The starting design is an 81-residue helical minibinder modelled against YhbY, a bacterial ribosome assembly RNA-binding protein. The structures here, and the verdicts on which design did better, came from a prediction model; nothing was measured at the bench.

Target sequence (YhbY): MGLRGKQTRYLRGLGNRLKPVVTVGKSGVTESTVASVQAALEDHELIKVRLLDSVEGDRKAIGPELAERAGAELVQVLGRTVLLFRPWPESPERGPSIVLPD
Starting binder sequence: SLELEIVGFAEFFLNEYANASREKQKEVIRDQLEDMSPEERLEFLEEFRETIKEKFPEDYDFLLDVADMMEEVVEEMNAEQ

Predicted starting complex, target first:
Amino acid sequence: MGLRGKQTRYLRGLGNRLKPVVTVGKSGVTESTVASVQAALEDHELIKVRLLDSVEGDRKAIGPELAERAGAELVQVLGRTVLLFRPWPESPERGPSIVLPD
Amino acid sequence: SLELEIVGFAEFFLNEYANASREKQKEVIRDQLEDMSPEERLEFLEEFRETIKEKFPEDYDFLLDVADMMEEVVEEMNAEQ
Repeated sequence: MGLRGKQTRYLRGLGNRLKPVVTVGKSGVTESTVASVQAALEDHELIKVRLLDSVEGDRKAIGPELAERAGAELVQVLGRTVLLFRPWPESPERGPSIVLPD
Repeated sequence: SLELEIVGFAEFFLNEYANASREKQKEVIRDQLEDMSPEERLEFLEEFRETIKEKFPEDYDFLLDVADMMEEVVEEMNAEQ
């Protein structure tokens, strides 16, 4: 289930103010990186990931791989940052932290 | 909203790219515009010029230069069609 363009633009506006909470280094997307992204997504529905300049390979490929492996939506690749969104499962204990536009 | 996206991009640019090379500045502008149609890019540029005037008065002169660079990028990208 993908995001609509309006929703993506909304998330980009929110996300550009975020500080990175996970960094991808020289080794690229590792099991440790994916685990860190998953942990961060448990705490926040929208997170920013920083890609160090030393990252090998195509910087544009990192975001899609992280999104796929973490079960998140890729919102944006902007320079050396990646914005990921994974809505919390709906539950009685916790309402949504982010309400997407229709 | 388009305004929210513009404010976010302008803030990001000021914080991360204000002292970057022109090449890197154009690269990140291209990233911002990559998912847009030619018409959407023109709309973004027009709204960017208006929004920075209202929302970023202290950084207006710098962001006008960014808008001019963005216009160059829009022209380059739309010409690739």

The binder's first two helices did most of the work. From helix 1, L4 packed on target G13, F9 and F12 packed on target L78, and E11 and E16 formed salt bridges with target R17 and R50. From helix 2, E27, D31 and E34 paired with target R59 and K60, V28 packed on L78, and Q32 hydrogen-bonded to Q76. D35, in the loop that follows, paired with target R12. The pattern was a few greasy contacts ringed by acids facing a basic surface.

The first mutant carried L4A, F12E and Y17A. The modelled interface deteriorated badly, and the starting design remained the parent. L4 had packed on target G13 and F12 on L78, while Y17 had made only slight contact with G79 and R80. The model could not place the mutant confidently, perhaps because A4 was too small and E12 put a charge where a greasy ring had been.

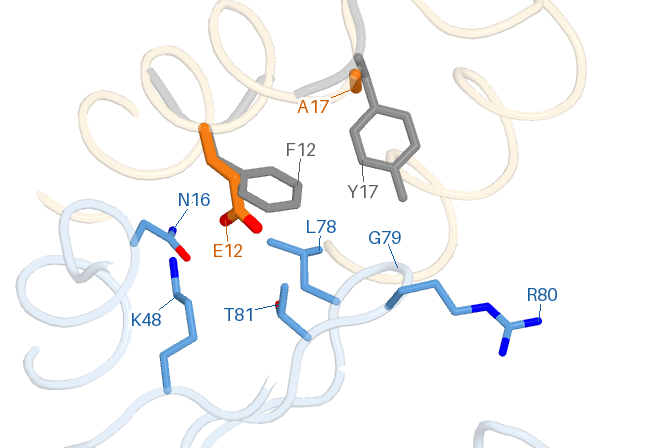
F12E and Y17A modelled onto the parent's pose, near target N16, K48, L78, G79, R80 and T81, with old side chains gray, new ones orange and target residues blue. In every panel, a dashed line is a polar contact in that particular model; the text goes by what most predictions agree on, which may be fewer bonds.

Next came L4F, V7E and M36Y. The modelled interface improved, and this mutant became the parent. F4 reached target Y10, G13, L14 and R17, where L4 had packed on G13 alone, and its backbone hydrogen-bonded to R17. E7 formed a salt bridge with R17, which V7 had only grazed, and Y36 packed on R9, where M36 had no lasting contact. The larger ring and the added charge plausibly helped, but the three replacements were not separated.

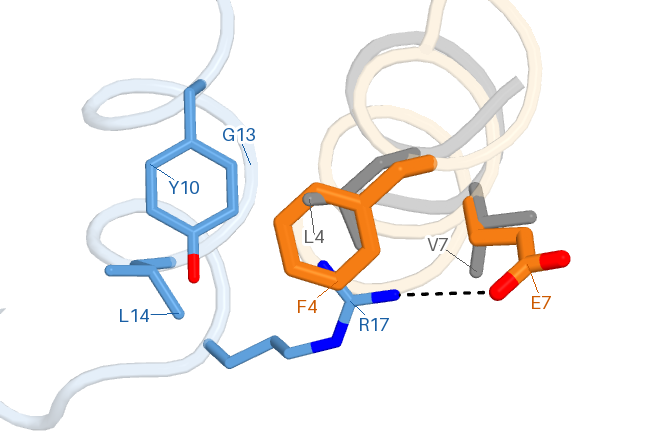
L4F and V7E beside target Y10, G13, L14 and R17.

The following mutant combined E5D, D31I and Y36F. It fared far worse in the model, so the parent stayed. E5 had packed on target R9 and paired with R12; D31 had paired with R59 and K60, packed on L78 and hydrogen-bonded to the backbone of G79; Y36 had packed on R9. No reliable pose emerged. I31 cannot pair with basic residues, a likely part of the trouble.

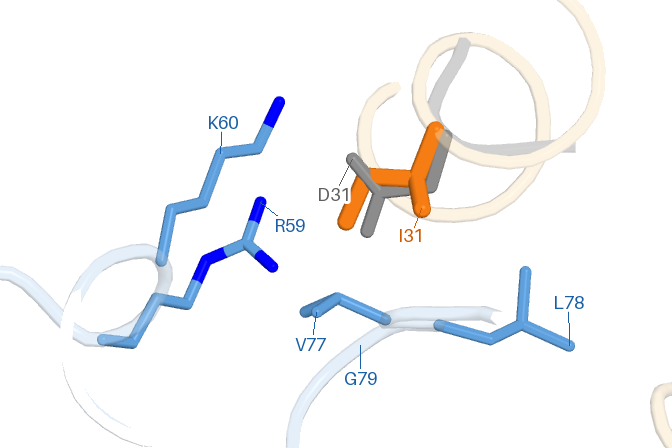
D31I modelled onto the parent's pose, with target R59, K60, V77, L78 and G79.

E7R, E16Y and E34S were then tried together. Again the modelled interface deteriorated sharply, and the parent was kept. All three glutamates had been in salt bridges, with target R17, R50 and K60 respectively. The new pose was too uncertain to read, but every replacement removed a negative charge, and R7 would probably have repelled R17.

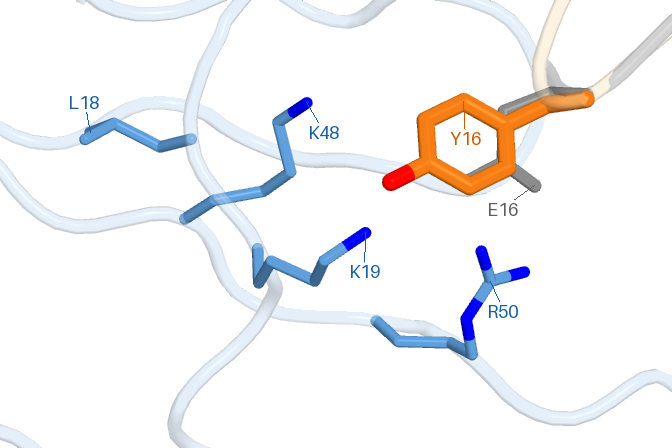
E16Y modelled onto the parent's pose, with target L18, K19, K48 and R50.

Another mutant joined E7A, G8T and Y17E. Here the modelled interface improved, making this the new parent. A7 gave up the salt bridge with target R17, and E17 found no steady partner. T8, however, packed on G13, N16 and R17 and hydrogen-bonded to N16 and to the backbone of G13, where G8 had only skimmed the surface. Elsewhere, K24 gained a salt bridge with D53 and D31 packed on V77, while F4 lost its contacts with R17 and F9 its packing on L78. T8's added side chain is the likeliest contributor, though it was not tested alone.

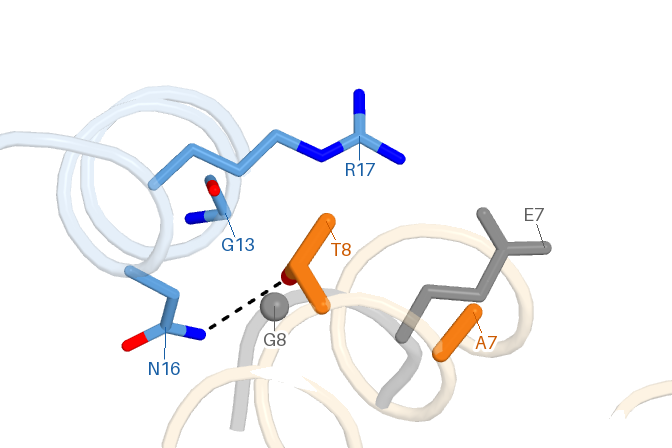
G8T and E7A beside target G13, N16 and R17.

F12Q, V28N and D31Y followed. The result was a large predicted loss, and the parent held. F12 had packed on target N16 and L78, V28 on L78, and D31 had kept its pairing with R59 and K60. The mutant's contacts could not be resolved; two greasy side chains had become polar and an acid had become neutral, which suits neither L78 nor the basic pair.

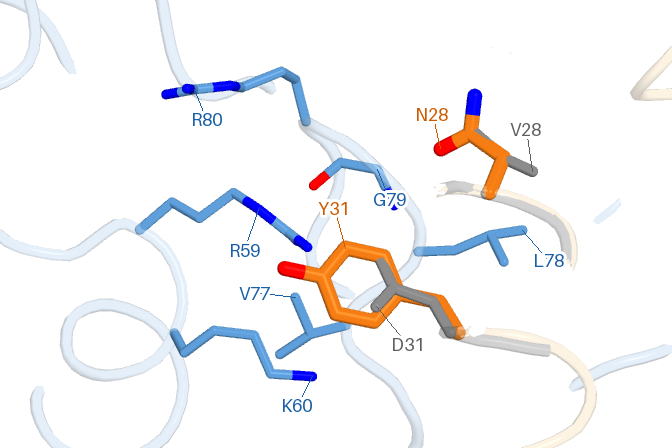
D31Y and V28N modelled onto the parent's pose, with target R59, K60, V77, L78, G79 and R80.

With F4Y, F9H and E27R, the modelled interface was again much worse, leaving the parent in place. F4 had packed on target Y10, G13 and L14, F9 had touched N16 and L78 lightly, and E27 had both packed on and paired with R59. The model gave no dependable placement. R27 would set positive charge against positive charge, a probable fault.

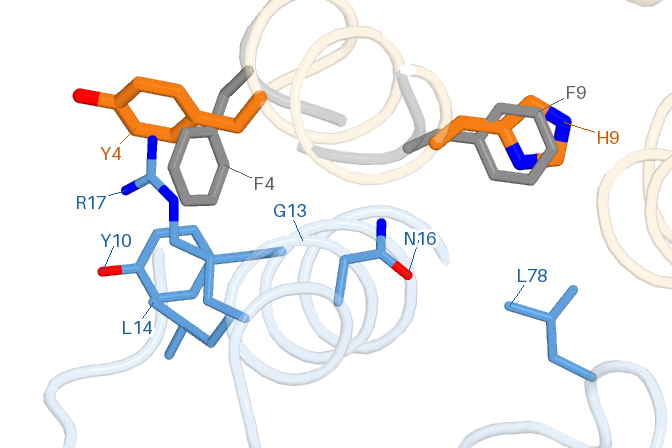
F4Y and F9H modelled onto the parent's pose, with target Y10, G13, L14, N16, R17 and L78.

E11L, F12L and E27D made up the next mutant. Its predicted interface fell far below the parent's, which was retained. E11 had paired with target R17, F12 had packed on N16 and L78, and E27 had engaged R59. D27 kept its charge on a shorter side chain, while L11 lost its charge altogether; the latter may have mattered more, but no trustworthy pose was available to settle it.

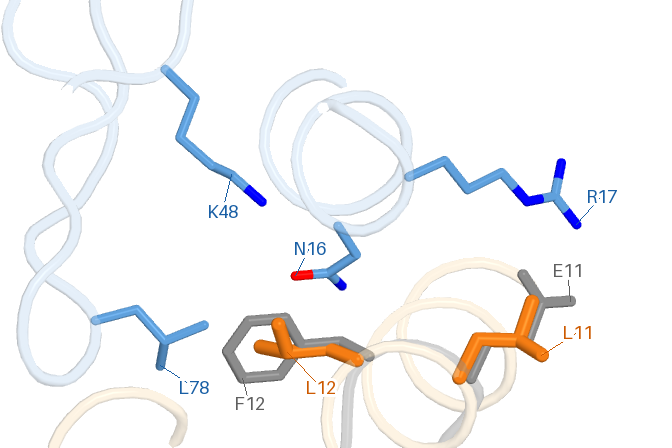
F12L and E11L modelled onto the parent's pose, with target N16, R17, K48 and L78.

T8R, F12M and D35G were introduced together. This mutant was also far worse by prediction, and the parent carried on. T8 had held target G13, N16 and R17, F12 had packed on N16 and L78, and D35 had paired with R12. The pose was lost to confidence. R8 brought a positive charge close to R17, and G35 had no side chain with which to meet R12.

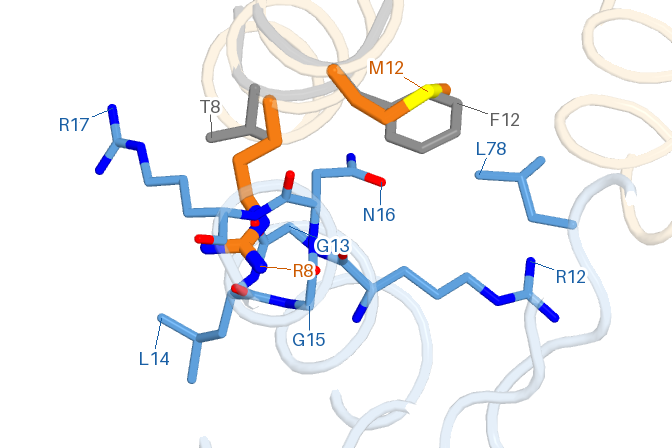
T8R and F12M modelled onto the parent's pose, with target R12, G13, L14, G15, N16, R17 and L78.

The mutant with E5L, E11I and K24Y came next. The modelled interface deteriorated greatly, and the parent was unchanged. E5 had packed on target R9, E11 had paired with R17, and K24 with D53. None of these contacts could be followed into the mutant, but all three charged side chains had become uncharged, so the lost pairings offer a reasonable explanation.

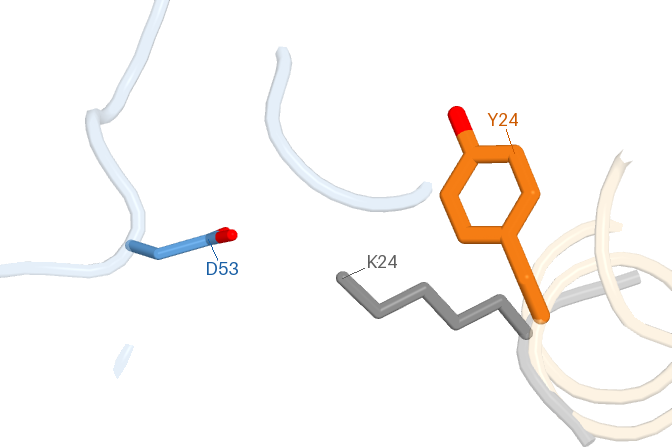
K24Y modelled onto the parent's pose, with target D53.

Helix 2 and its loop were then altered by E27K, D31L and D35N. A steep predicted decline followed; the parent survived. E27 had paired with target R59, D31 with R59 and K60, and D35 with R12. The mutant had no confident arrangement. Three acids were gone, and K27 now offered a positive charge to an arginine, a likely source of repulsion.

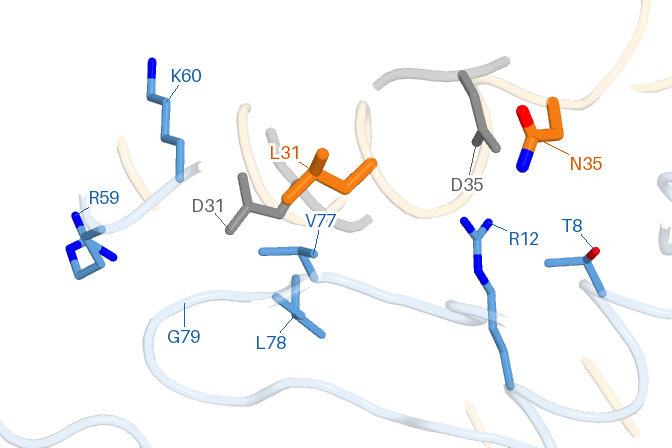
D31L and D35N with target T8, R12, R59, K60, V77, L78 and G79.

F4Q, E11Q and E40W formed another mutant. It, too, was predicted to be far worse, and the parent stood. F4 had packed on target Y10, G13 and L14; E11 and E40 had paired with R17 and R9. What replaced these contacts was unclear. Q4 is polar and not aromatic, so it was probably a poor substitute for the ring.

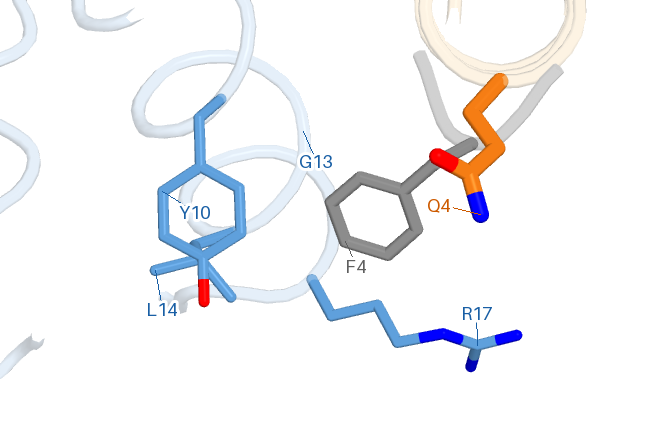
F4Q with target Y10, G13, L14 and R17.

A7E, N15Q and E58K were combined next. The modelled interface improved, and this mutant became the parent. The contacts explain little of it: E7 only brushed target R17, without the salt bridge seen earlier at this position, and neither Q15 nor K58 had a steady partner. F9 did regain its packing on L78, but which replacement prompted that is unknown.

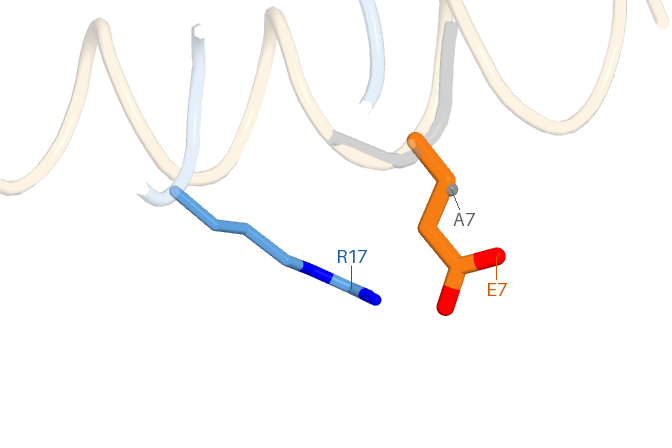
A7E beside target R17.

E5M, F9H and Y36F were tried on this new parent. The predicted outcome was much poorer, so the parent remained. E5 and Y36 had both packed on target R9, and F9 on L78. The model settled on no firm pose. H9 was more polar than the phenylalanine it replaced, perhaps a poorer match for L78.

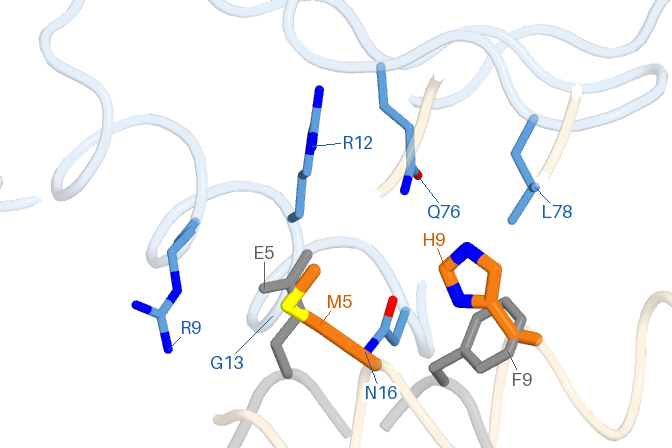
E5M and F9H with target R9, R12, G13, N16, Q76 and L78.

E5Q, K24L and Q32D gave the next mutant. The modelled interface worsened by a wide margin, and the parent was kept. E5 had packed on target R9, K24 had paired with D53, and Q32 had hydrogen-bonded to Q76. With no clear pose, the new contacts are unknown, but L24 could no longer form a salt bridge with D53.

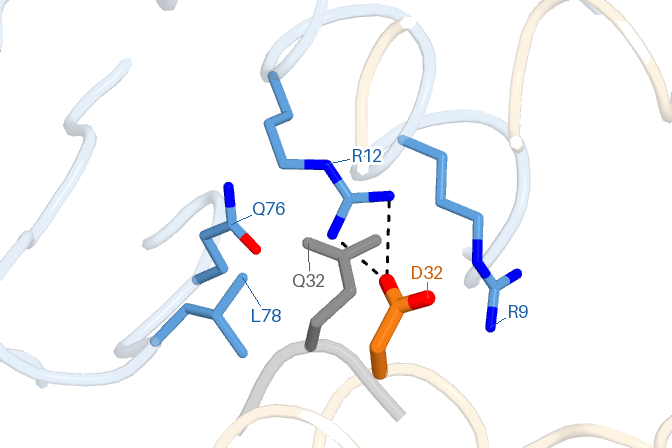
Q32D with target R9, R12, Q76 and L78.

F4Y, E16K and E40L came together. Once more the prediction was far worse than for the parent, which stayed. F4 had packed on target Y10, G13 and L14, and E40 had paired with R9; E16 by now had no steady contact. The placement was not credible enough to interpret, though L40 had certainly lost the charge that met R9.

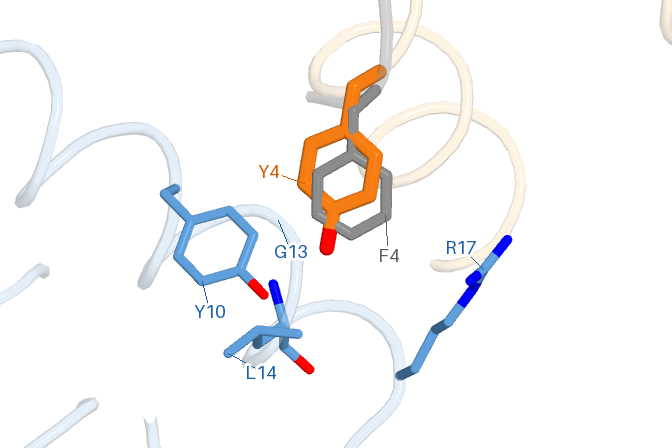
F4Y modelled onto the parent's pose, with target Y10, G13, L14 and R17.

F4Y returned alongside E5S and F12Y. The modelled interface was far worse, and the parent was not replaced, but this time the contacts could be read. Y4 kept only target G13, losing Y10 and L14, and S5 hardly met R9. Y12 gained a hydrogen bond to the backbone of L78 but lost N16. Elsewhere, T8 lost its hydrogen bond to the G13 backbone, F9 its packing on L78, and Q32 its bond to Q76. One new polar contact apparently did not repay these losses.

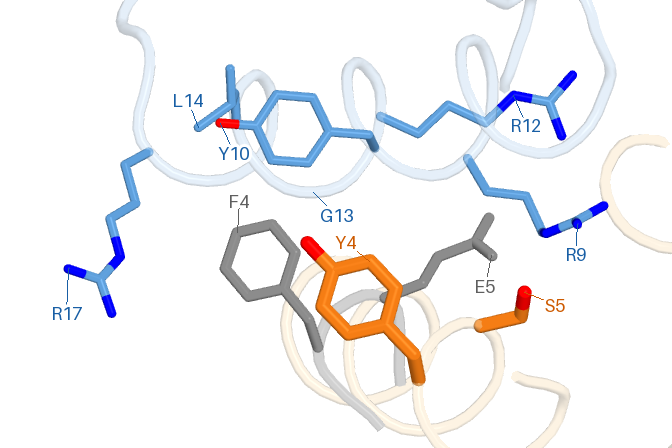
F4Y and E5S with target R9, Y10, R12, G13, L14 and R17.

E5R, K24R and E40L were also combined. The modelled interface deteriorated severely, leaving the parent as it was. E5 had packed on target R9, K24 had paired with D53, and E40 with R9. No confident pose was found. K24R preserved the positive charge, so the likelier problem was R5 facing R9 and R12, together with the loss of E40's charge.

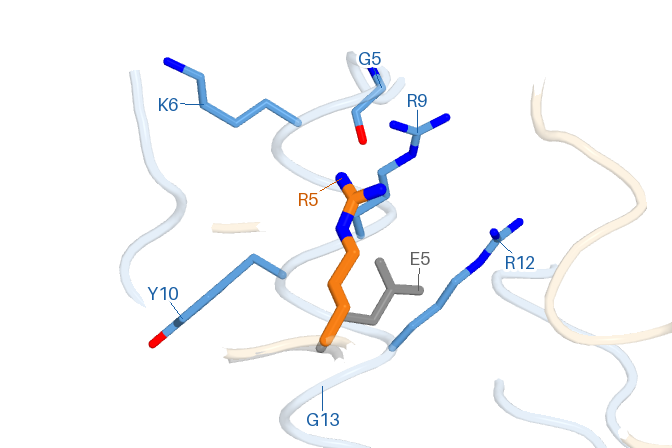
E5R modelled onto the parent's pose, with target G5, K6, R9, Y10, R12 and G13.

The overall best was therefore the mutant carrying A7E, N15Q and E58K on top of the earlier gains. It was predicted to be far better than the starting design, from which it differs by L4F, V7E, G8T, N15Q, Y17E, M36Y and E58K.

Final binder sequence: SLEFEIETFAEFFLQEEANASREKQKEVIRDQLEDYSPEERLEFLEEFRETIKEKFPKDYDFLLDVADMMEEVVEEMNAEQ

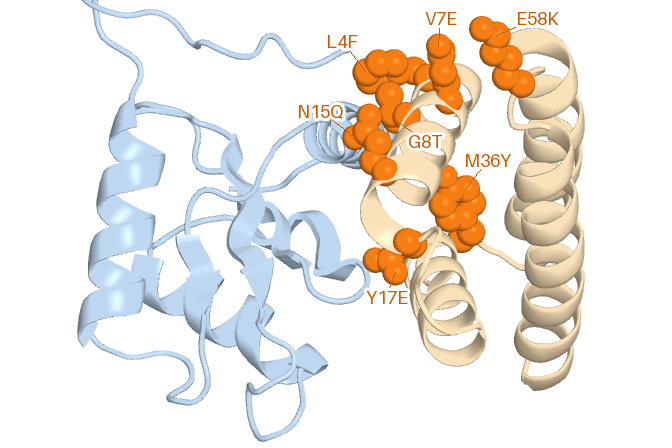
The whole final complex, with the target pale blue, the binder pale orange and the side chains that differ from the start as orange spheres.

The predictions favor a binder that sets greasy side chains against a few spots and surrounds them with acids. Phenylalanine is favored at 4, against target Y10, G13 and L14, and at 9 and 12, with V28, around L78; no polar or smaller replacement tried there was in a successful mutant. T8 suits the G13, N16 and R17 patch, where arginine did not prosper. Acids are favored at 11 for R17, at 27, 31 and 34 for R59 and K60, at 35 for R12, and at 40 for R9. E5 and Y36 both lie on R9, and K24 answers D53. Q32 meets Q76. Position 7 is more forgiving, since both alanine and glutamate appeared in improved mutants.

The things to avoid are positive charge facing the target's arginines and lysines, and neutral side chains where an acid is paired. These lessons carry a caution: replacements always came in threes, so no single position was proved decisive.